Tuning a minibinder against a plant glutathione peroxidase

The target is a probable phospholipid hydroperoxide glutathione peroxidase from a flowering plant, a member of an enzyme family that reduces lipid peroxides. The binding site consists mostly of loops, with a stretch of helix along one side, and the design facing it is a helical minibinder of 71 residues. All structures and binding effects described here are computed, and none has been measured.

Target sequence: MASQSKTSVHDFTVKDAKGQDVDLSIYKGKLLLIVNVASQCGLTNSNYTELSQLYDKYKNQGLEILAFPCNQFGAQEPGDNEQIQEFACTRFKAEFPIFDKVDVNGDNAAPLYKHLKSSKGGLFGDSIKWNFSKFLVDKEGNVVERYAPTTSPLSIEKDIKKLLETA

Starting binder sequence: SYAEAAERMLRIARRAGVSPRDREILENHLRDVERFERRGNEEQARTAFGLFLGMFVKFVRRAIRRRLRRR

Computed backbone of the complex, before any changes:
Amino acid sequence: MASQSKTSVHDFTVKDAKGQDVDLSIYKGKLLLIVNVASQCGLTNSNYTELSQLYDKYKNQGLEILAFPCNQFGAQEPGDNEQIQEFACTRFKAEFPIFDKVDVNGDNAAPLYKHLKSSKGGLFGDSIKWNFSKFLVDKEGNVVERYAPTTSPLSIEKDIKKLLETA
Amino acid sequence: SYAEAAERMLRIARRAGVSPRDREILENHLRDVERFERRGNEEQARTAFGLFLGMFVKFVRRAIRRRLRRR
Repeated sequence: MASQSKTSVHDFTVKDAKGQDVDLSIYKGKLLLIVNVASQCGLTNSNYTELSQLYDKYKNQGLEILAFPCNQFGAQEPGDNEQIQEFACTRFKAEFPIFDKVDVNGDNAAPLYKHLKSSKGGLFGDSIKWNFSKFLVDKEGNVVERYAPTTSPLSIEKDIKKLLETA
Repeated sequence: SYAEAAERMLRIARRAGVSPRDREILENHLRDVERFERRGNEEQARTAFGLFLGMFVKFVRRAIRRRLRRR
């Protein structure tokens, strides 16, 4: 079978909360947990709390968490980037990067999310199903796992530990 | 209604020994189900209830597993 052209997560550029370009190649060698977030969802408190706990525990071992605000599910992320940053930092002491708001589904989905979805589809298709879907990306930029919104961040910890240890 | 069903399931979760943390998650999401129903957002209410149901089953199974290990 002919080899398909591969695209790494590291090949993408995204916008930070101030609208500045961030080339994801800066994350080469890091294990990435990529999460679409919302500030007004019933899952918000538990997810932000647990993401902050994971980040605090593993950031110095090579874990990075990339959070992308998205308003497509129940319109539960209506604020601007500054409001979103203040909410996350003040309420949950989130120290991981929170990027510019994006679409994750539809024609205007961010190129990164089109790549994530095509690399790991869900049970009944590749569309993002709700707030707090998660993708795990290895240190080489390959998408290795996808997690449903109902999967808590702490339940991902064993996969994180395993991938951090094997490098 | 989805909210009424979720309220009953939350009571079952309490009786089954679901942890306070897991019950809080269910409770917060129940408020979303209520909000979507009150606003007439039927599709969103149905999706939110589906997520509630998935979490409910997972948390009750966890609670039962804990109880069986402690015997």

The binder meets the target with two helices. On its second helix, I25, N28, D32 and F36 face target residues S46, G42, Q76, G74 and W130. On its third, T47, L51, M55 and K58 face the target's W130, L43 and T150. Each variant is compared with the parent sequence, meaning the best design up to that point, and mutations always refer to the binder.

What happens with F36W/L51W, which places a tryptophan on each of these helices? The predicted loss is large. In the parent, F36 rests against target G74 and W130, and L51 against target W130 and T150. The variant has no reliably modelled binding arrangement. Two bigger rings may crowd the space around W130, but neither mutation can be blamed individually, and both are dropped.

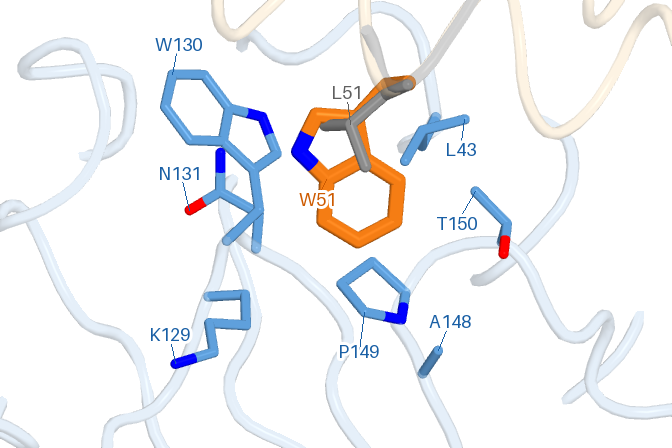
L51W, with the variant laid onto the earlier design's pose near target W130, P149 and T150; the old side chain is gray, the new one orange and the target's residues blue. Only one of the repeated predictions is pictured each time, with dashes for its possible hydrogen bonds; the text goes by what most predictions agree on, which may be fewer bonds.

What about Q44F, on the third helix? It is computed to be strongly favorable. The glutamine only grazes target G74 and W130, whereas phenylalanine sits firmly against both. Glycine leaves its backbone exposed and tryptophan offers a broad nonpolar surface, so a flat ring probably suits this spot better than a flexible polar chain. Q44F enters the parent sequence.

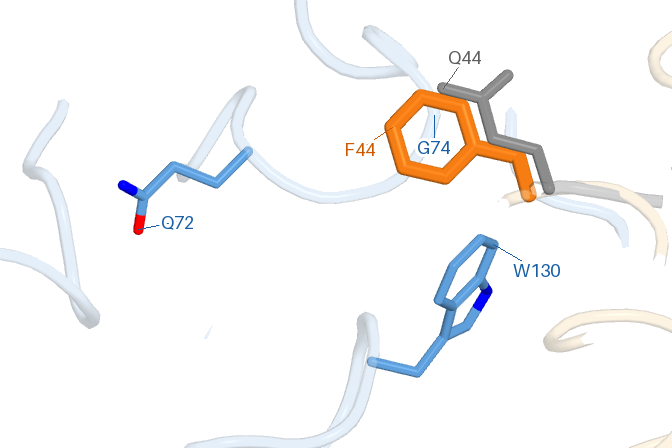
Q44F beside target Q72, G74 and W130.

How does R39Q, on the second helix, fare? It brings a predicted loss and is not kept. Neither arginine nor glutamine makes a lasting contact with the target, so the contacts do not explain the result.

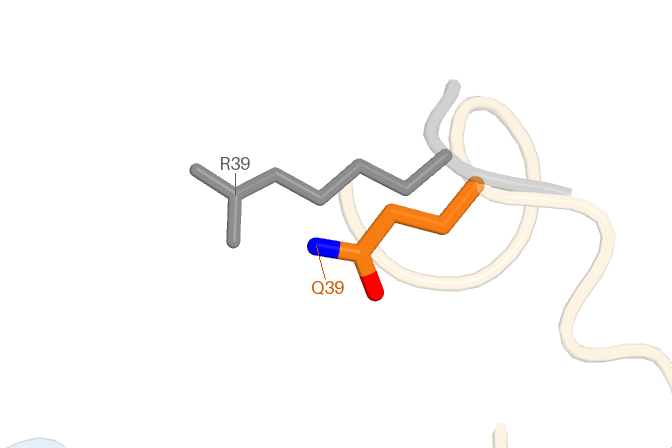
R39Q, with no target residue close enough to be drawn.

What does I25E do on the same helix? This mutation is computed to be strongly unfavorable. Isoleucine lies against target S46, while glutamate only brushes S46 and L43. Nearby, binder H29 picks up a contact with target L43 and binder M55 loses its own. A snug nonpolar contact has been traded for a charge that finds no partner, which plausibly accounts for the result. I25 stays.

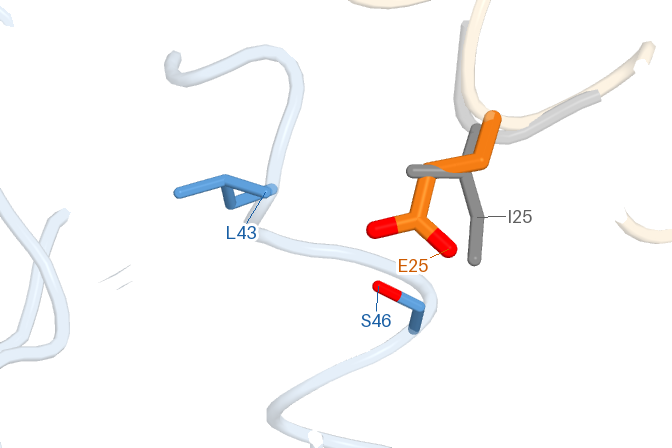
I25E near target L43 and S46.

How does the third helix respond to M55Q? The outcome is a large predicted loss. Methionine touches target L43 and T150, and with glutamine the complex can no longer be modelled with confidence. The two side chains are similar in length, so the likely problem is a polar amide in a place that prefers a greasy group. The parent keeps M55.

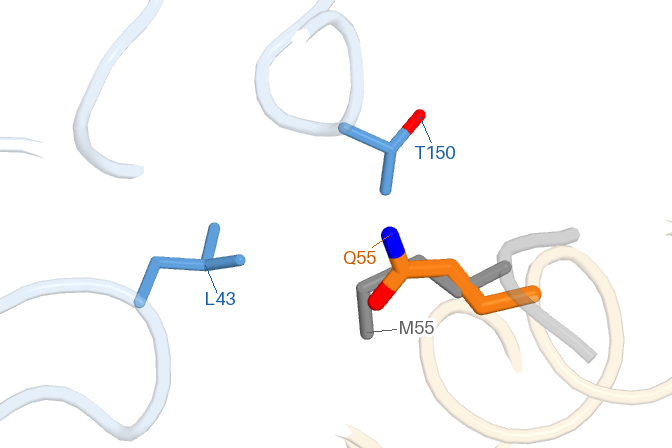
M55Q near target L43 and T150.

What comes of F44W/G54T, both on the third helix? Together they give a predicted gain. Tryptophan retains the phenylalanine's contacts with target G74 and W130 and also reaches A75. Threonine meets target T150, where glycine had no regular contact. Both cover more of the target, so either could be responsible, and both are carried into the parent sequence.

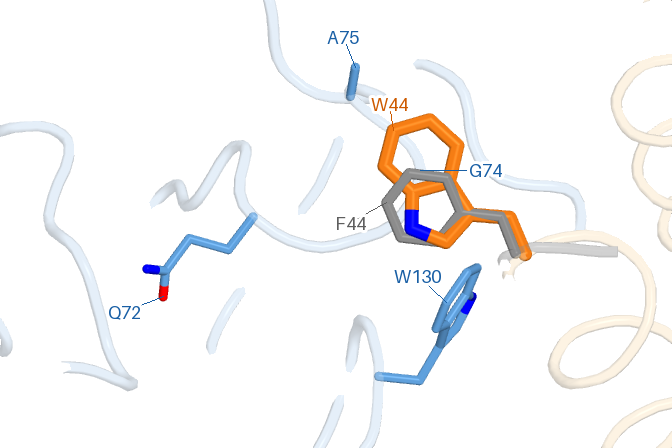
F44W beside target Q72, G74, A75 and W130.

Where does W44Y leave the design? It is computed to be unfavorable. Tyrosine still lies against target G74 and W130 but loses A75. With T54 unchanged, this comparison supports a contribution from the tryptophan itself, probably because its double ring spans more of the loop. W44 remains.

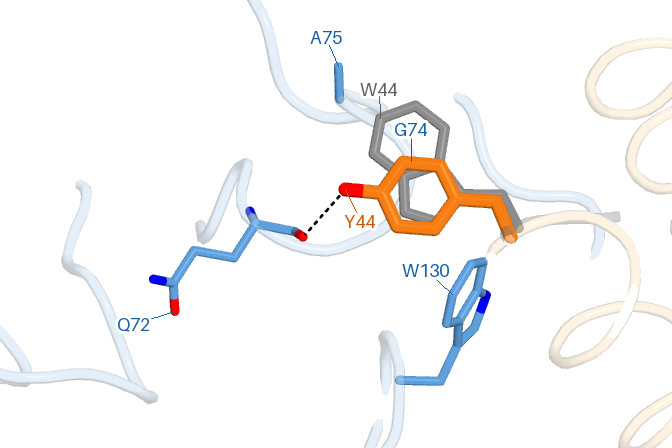
W44Y beside target Q72, G74, A75 and W130.

What is the effect of I25G, which removes a side chain altogether? A large loss is predicted, and the mutation is discarded. The isoleucine's contact with target S46 disappears, and binder M55 again loses touch with target L43. Glycine also tends to loosen helices, but alongside I25E the result suggests that the isoleucine's nonpolar bulk matters.

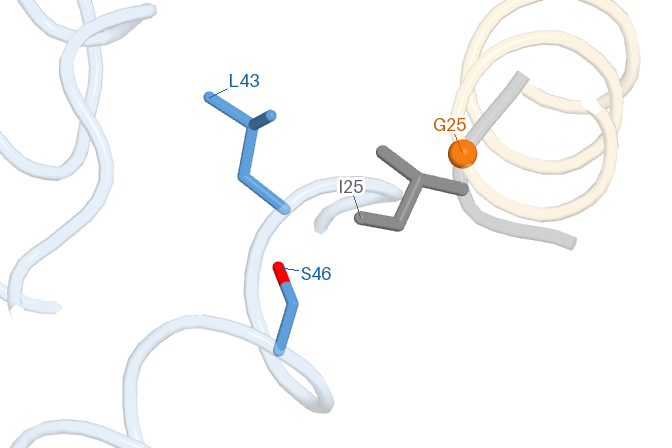
I25G near target L43 and S46.

And M55L, which swaps one hydrophobic residue for another? It is computed to be about neutral, so the parent is unchanged. Leucine keeps the contact with target T150 and gives up the one with L43. Set beside M55Q, this suggests that nonpolar character matters more here than reaching L43. It also makes the lost M55 contact an unlikely sole explanation for the results at binder position 25.

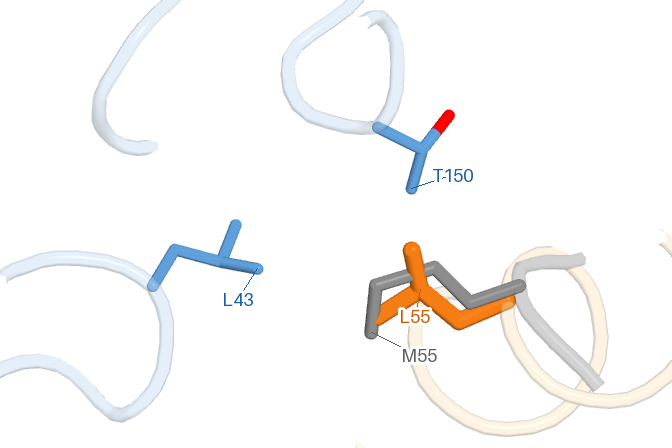
M55L near target L43 and T150.

What follows from F36N, on the second helix? It is computed to be strongly unfavorable. In the current parent, F36 nestles against target G74, Q76 and W130, while the asparagine variant yields no trustworthy model of the complex. A small polar amide presumably cannot replace the ring's broad nonpolar face. Because this mutation stands alone, it points directly to the importance of F36, which is retained.

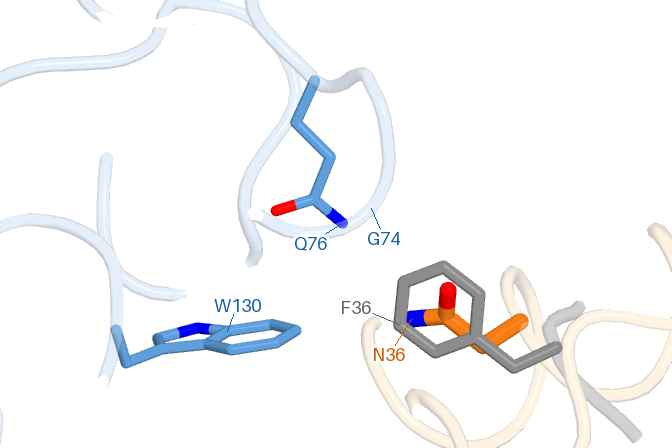
F36N near target G74, Q76 and W130.

How do the two histidines of R21H/F36H perform? The pair produces a large predicted loss and is set aside. In the parent, R21 on the second helix forms a salt bridge with target E50, and F36 meets target G74, Q76 and W130. The variant's placement on the target is uncertain. Histidine is shorter than arginine and mostly uncharged, and it is smaller and more polar than phenylalanine, so either mutation could contribute.

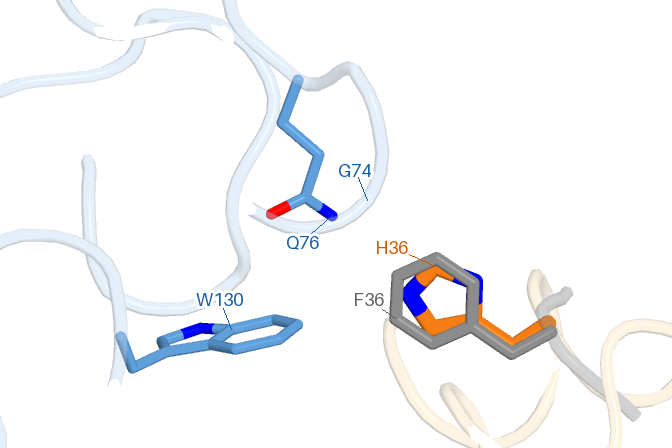
F36H near target G74, Q76 and W130.

What does a positive charge do in I25K? The result is a predicted loss, though a milder one than with glutamate or glycine. Lysine keeps the contact with target S46 and adds a salt bridge to target E50. Its long hydrocarbon stem may partly stand in for isoleucine, but exposed salt bridges often gain little because both charges are already comfortable in water. I25 stays despite the extra interaction on offer.

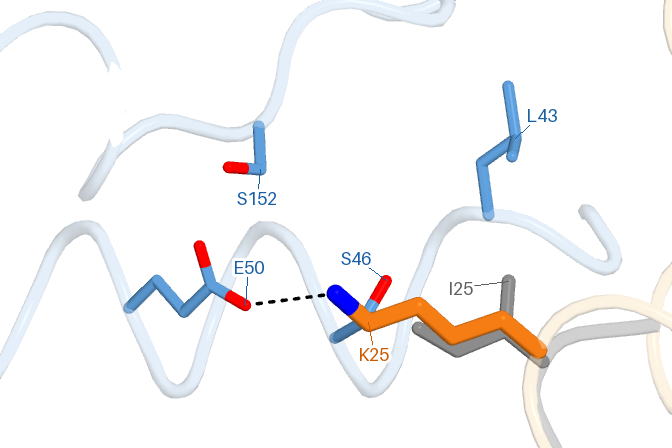
I25K near target L43, S46, E50 and S152.

What happens when the mutations are F36H/M55F? This variant is computed to be strongly unfavorable and is not adopted. The parent's F36 contacts with target G74, Q76 and W130, and its M55 contacts with target L43 and T150, give way to a complex with no dependable geometry. F36H also appeared in the earlier histidine pair, making it a reasonable suspect, but the effect of M55F alone remains unknown.

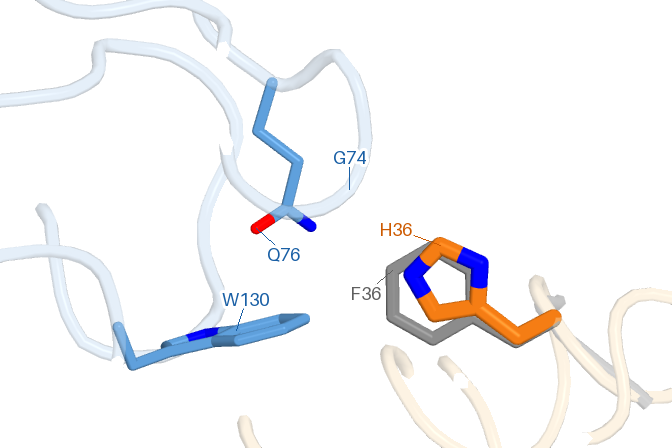
F36H, with the variant laid onto the earlier design's pose near target G74, Q76 and W130.

How does H29V, on the second helix, compare? It is computed to be favorable. Histidine touches target L43 in the current parent, and valine holds that contact while adding target G42. A compact nonpolar side chain probably fits against the leucine and the neighboring backbone better than a polar ring does. H29V joins the parent sequence.

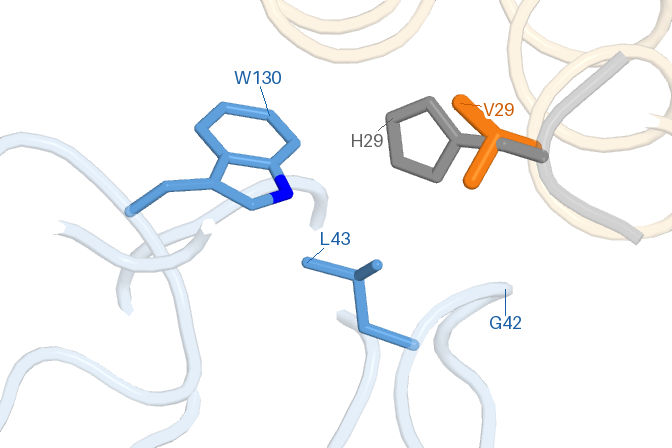
H29V near target G42, L43 and W130.

What about N28W, one position earlier? The prediction is a loss, so N28 is kept. Asparagine and tryptophan both rest against target G42. The larger ring finds no new partner, and the contacts alone do not reveal why it does worse.

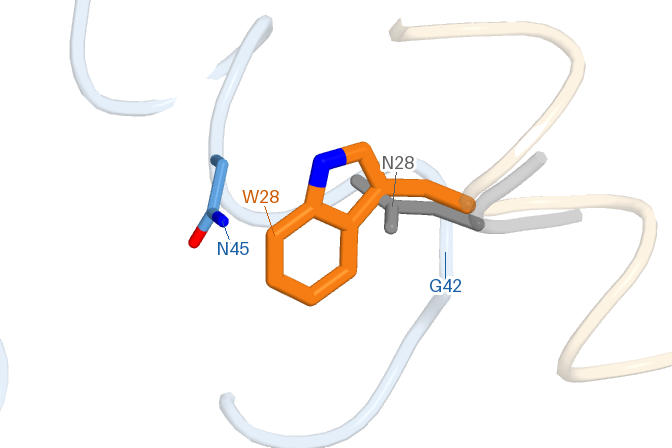
N28W near target G42 and N45.

What does D32Y/L51F do, with an aromatic residue on each helix? It leads to a large predicted loss. In the parent, D32 hydrogen bonds to target Q76 and the backbone of target G42, while L51 lies against target W130 and T150. No binding arrangement is convincingly predicted for the variant. Tyrosine is unlikely to reproduce the aspartate's bonding geometry, and phenylalanine may crowd W130, but the effects cannot be separated. Neither mutation is kept.

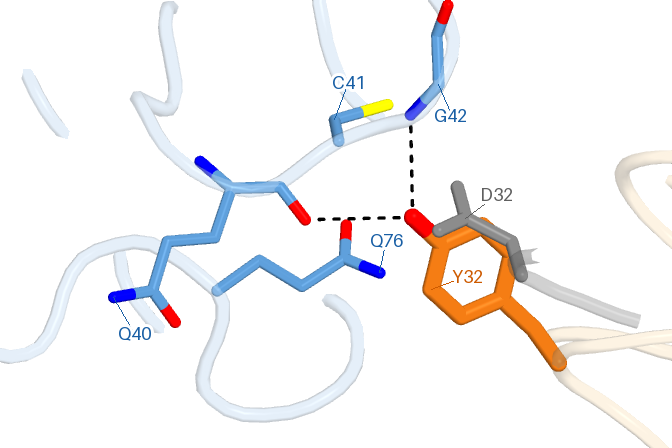
D32Y near target Q40, C41, G42 and Q76.

The best design overall therefore carries H29V/Q44W/G54T relative to the start. Its interface is confidently modelled, and it represents a large predicted gain over the starting binder.

Final binder sequence: SYAEAAERMLRIARRAGVSPRDREILENVLRDVERFERRGNEEWARTAFGLFLTMFVKFVRRAIRRRLRRR

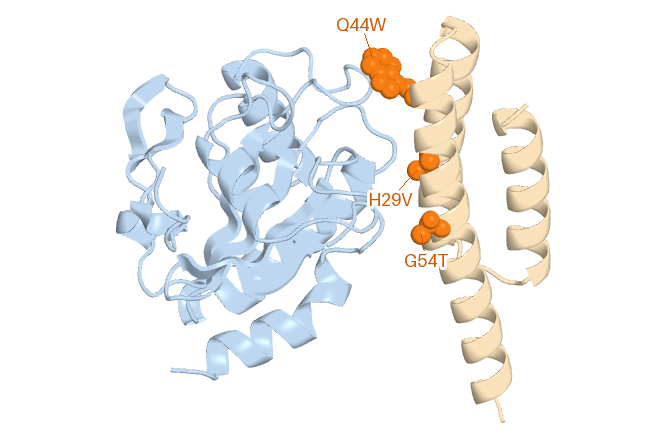
The whole final complex, with the target in pale blue, the binder in pale orange and the side chains that differ from the start as orange spheres.

For this target, the predictions favor nonpolar coverage around its G74 and W130. That means phenylalanine at binder position 36 and a broad ring at 44, where tryptophan outperforms tyrosine and also reaches target A75. Binder T47 and L51 complete the cover of W130. Along the target's G42, L43 and S46, the favored binder residues are isoleucine at 25, valine at 29 and asparagine rather than tryptophan at 28. Facing target T150, binder position 55 accepts methionine or leucine, with T54 alongside, although the threonine's own contribution is not isolated.

The modelled polar anchors are binder R21 to target E50, D32 to target Q76 and the G42 backbone, and K58 to the target's T150 backbone, none of them tested by a single mutation. The predictions argue against charge or glycine at binder position 25, polar amides at 36 or 55, and glutamine in place of R39. They also counsel caution with histidine at 36 and with larger aromatics at 32, 36 and 51, though that evidence comes only from paired mutations.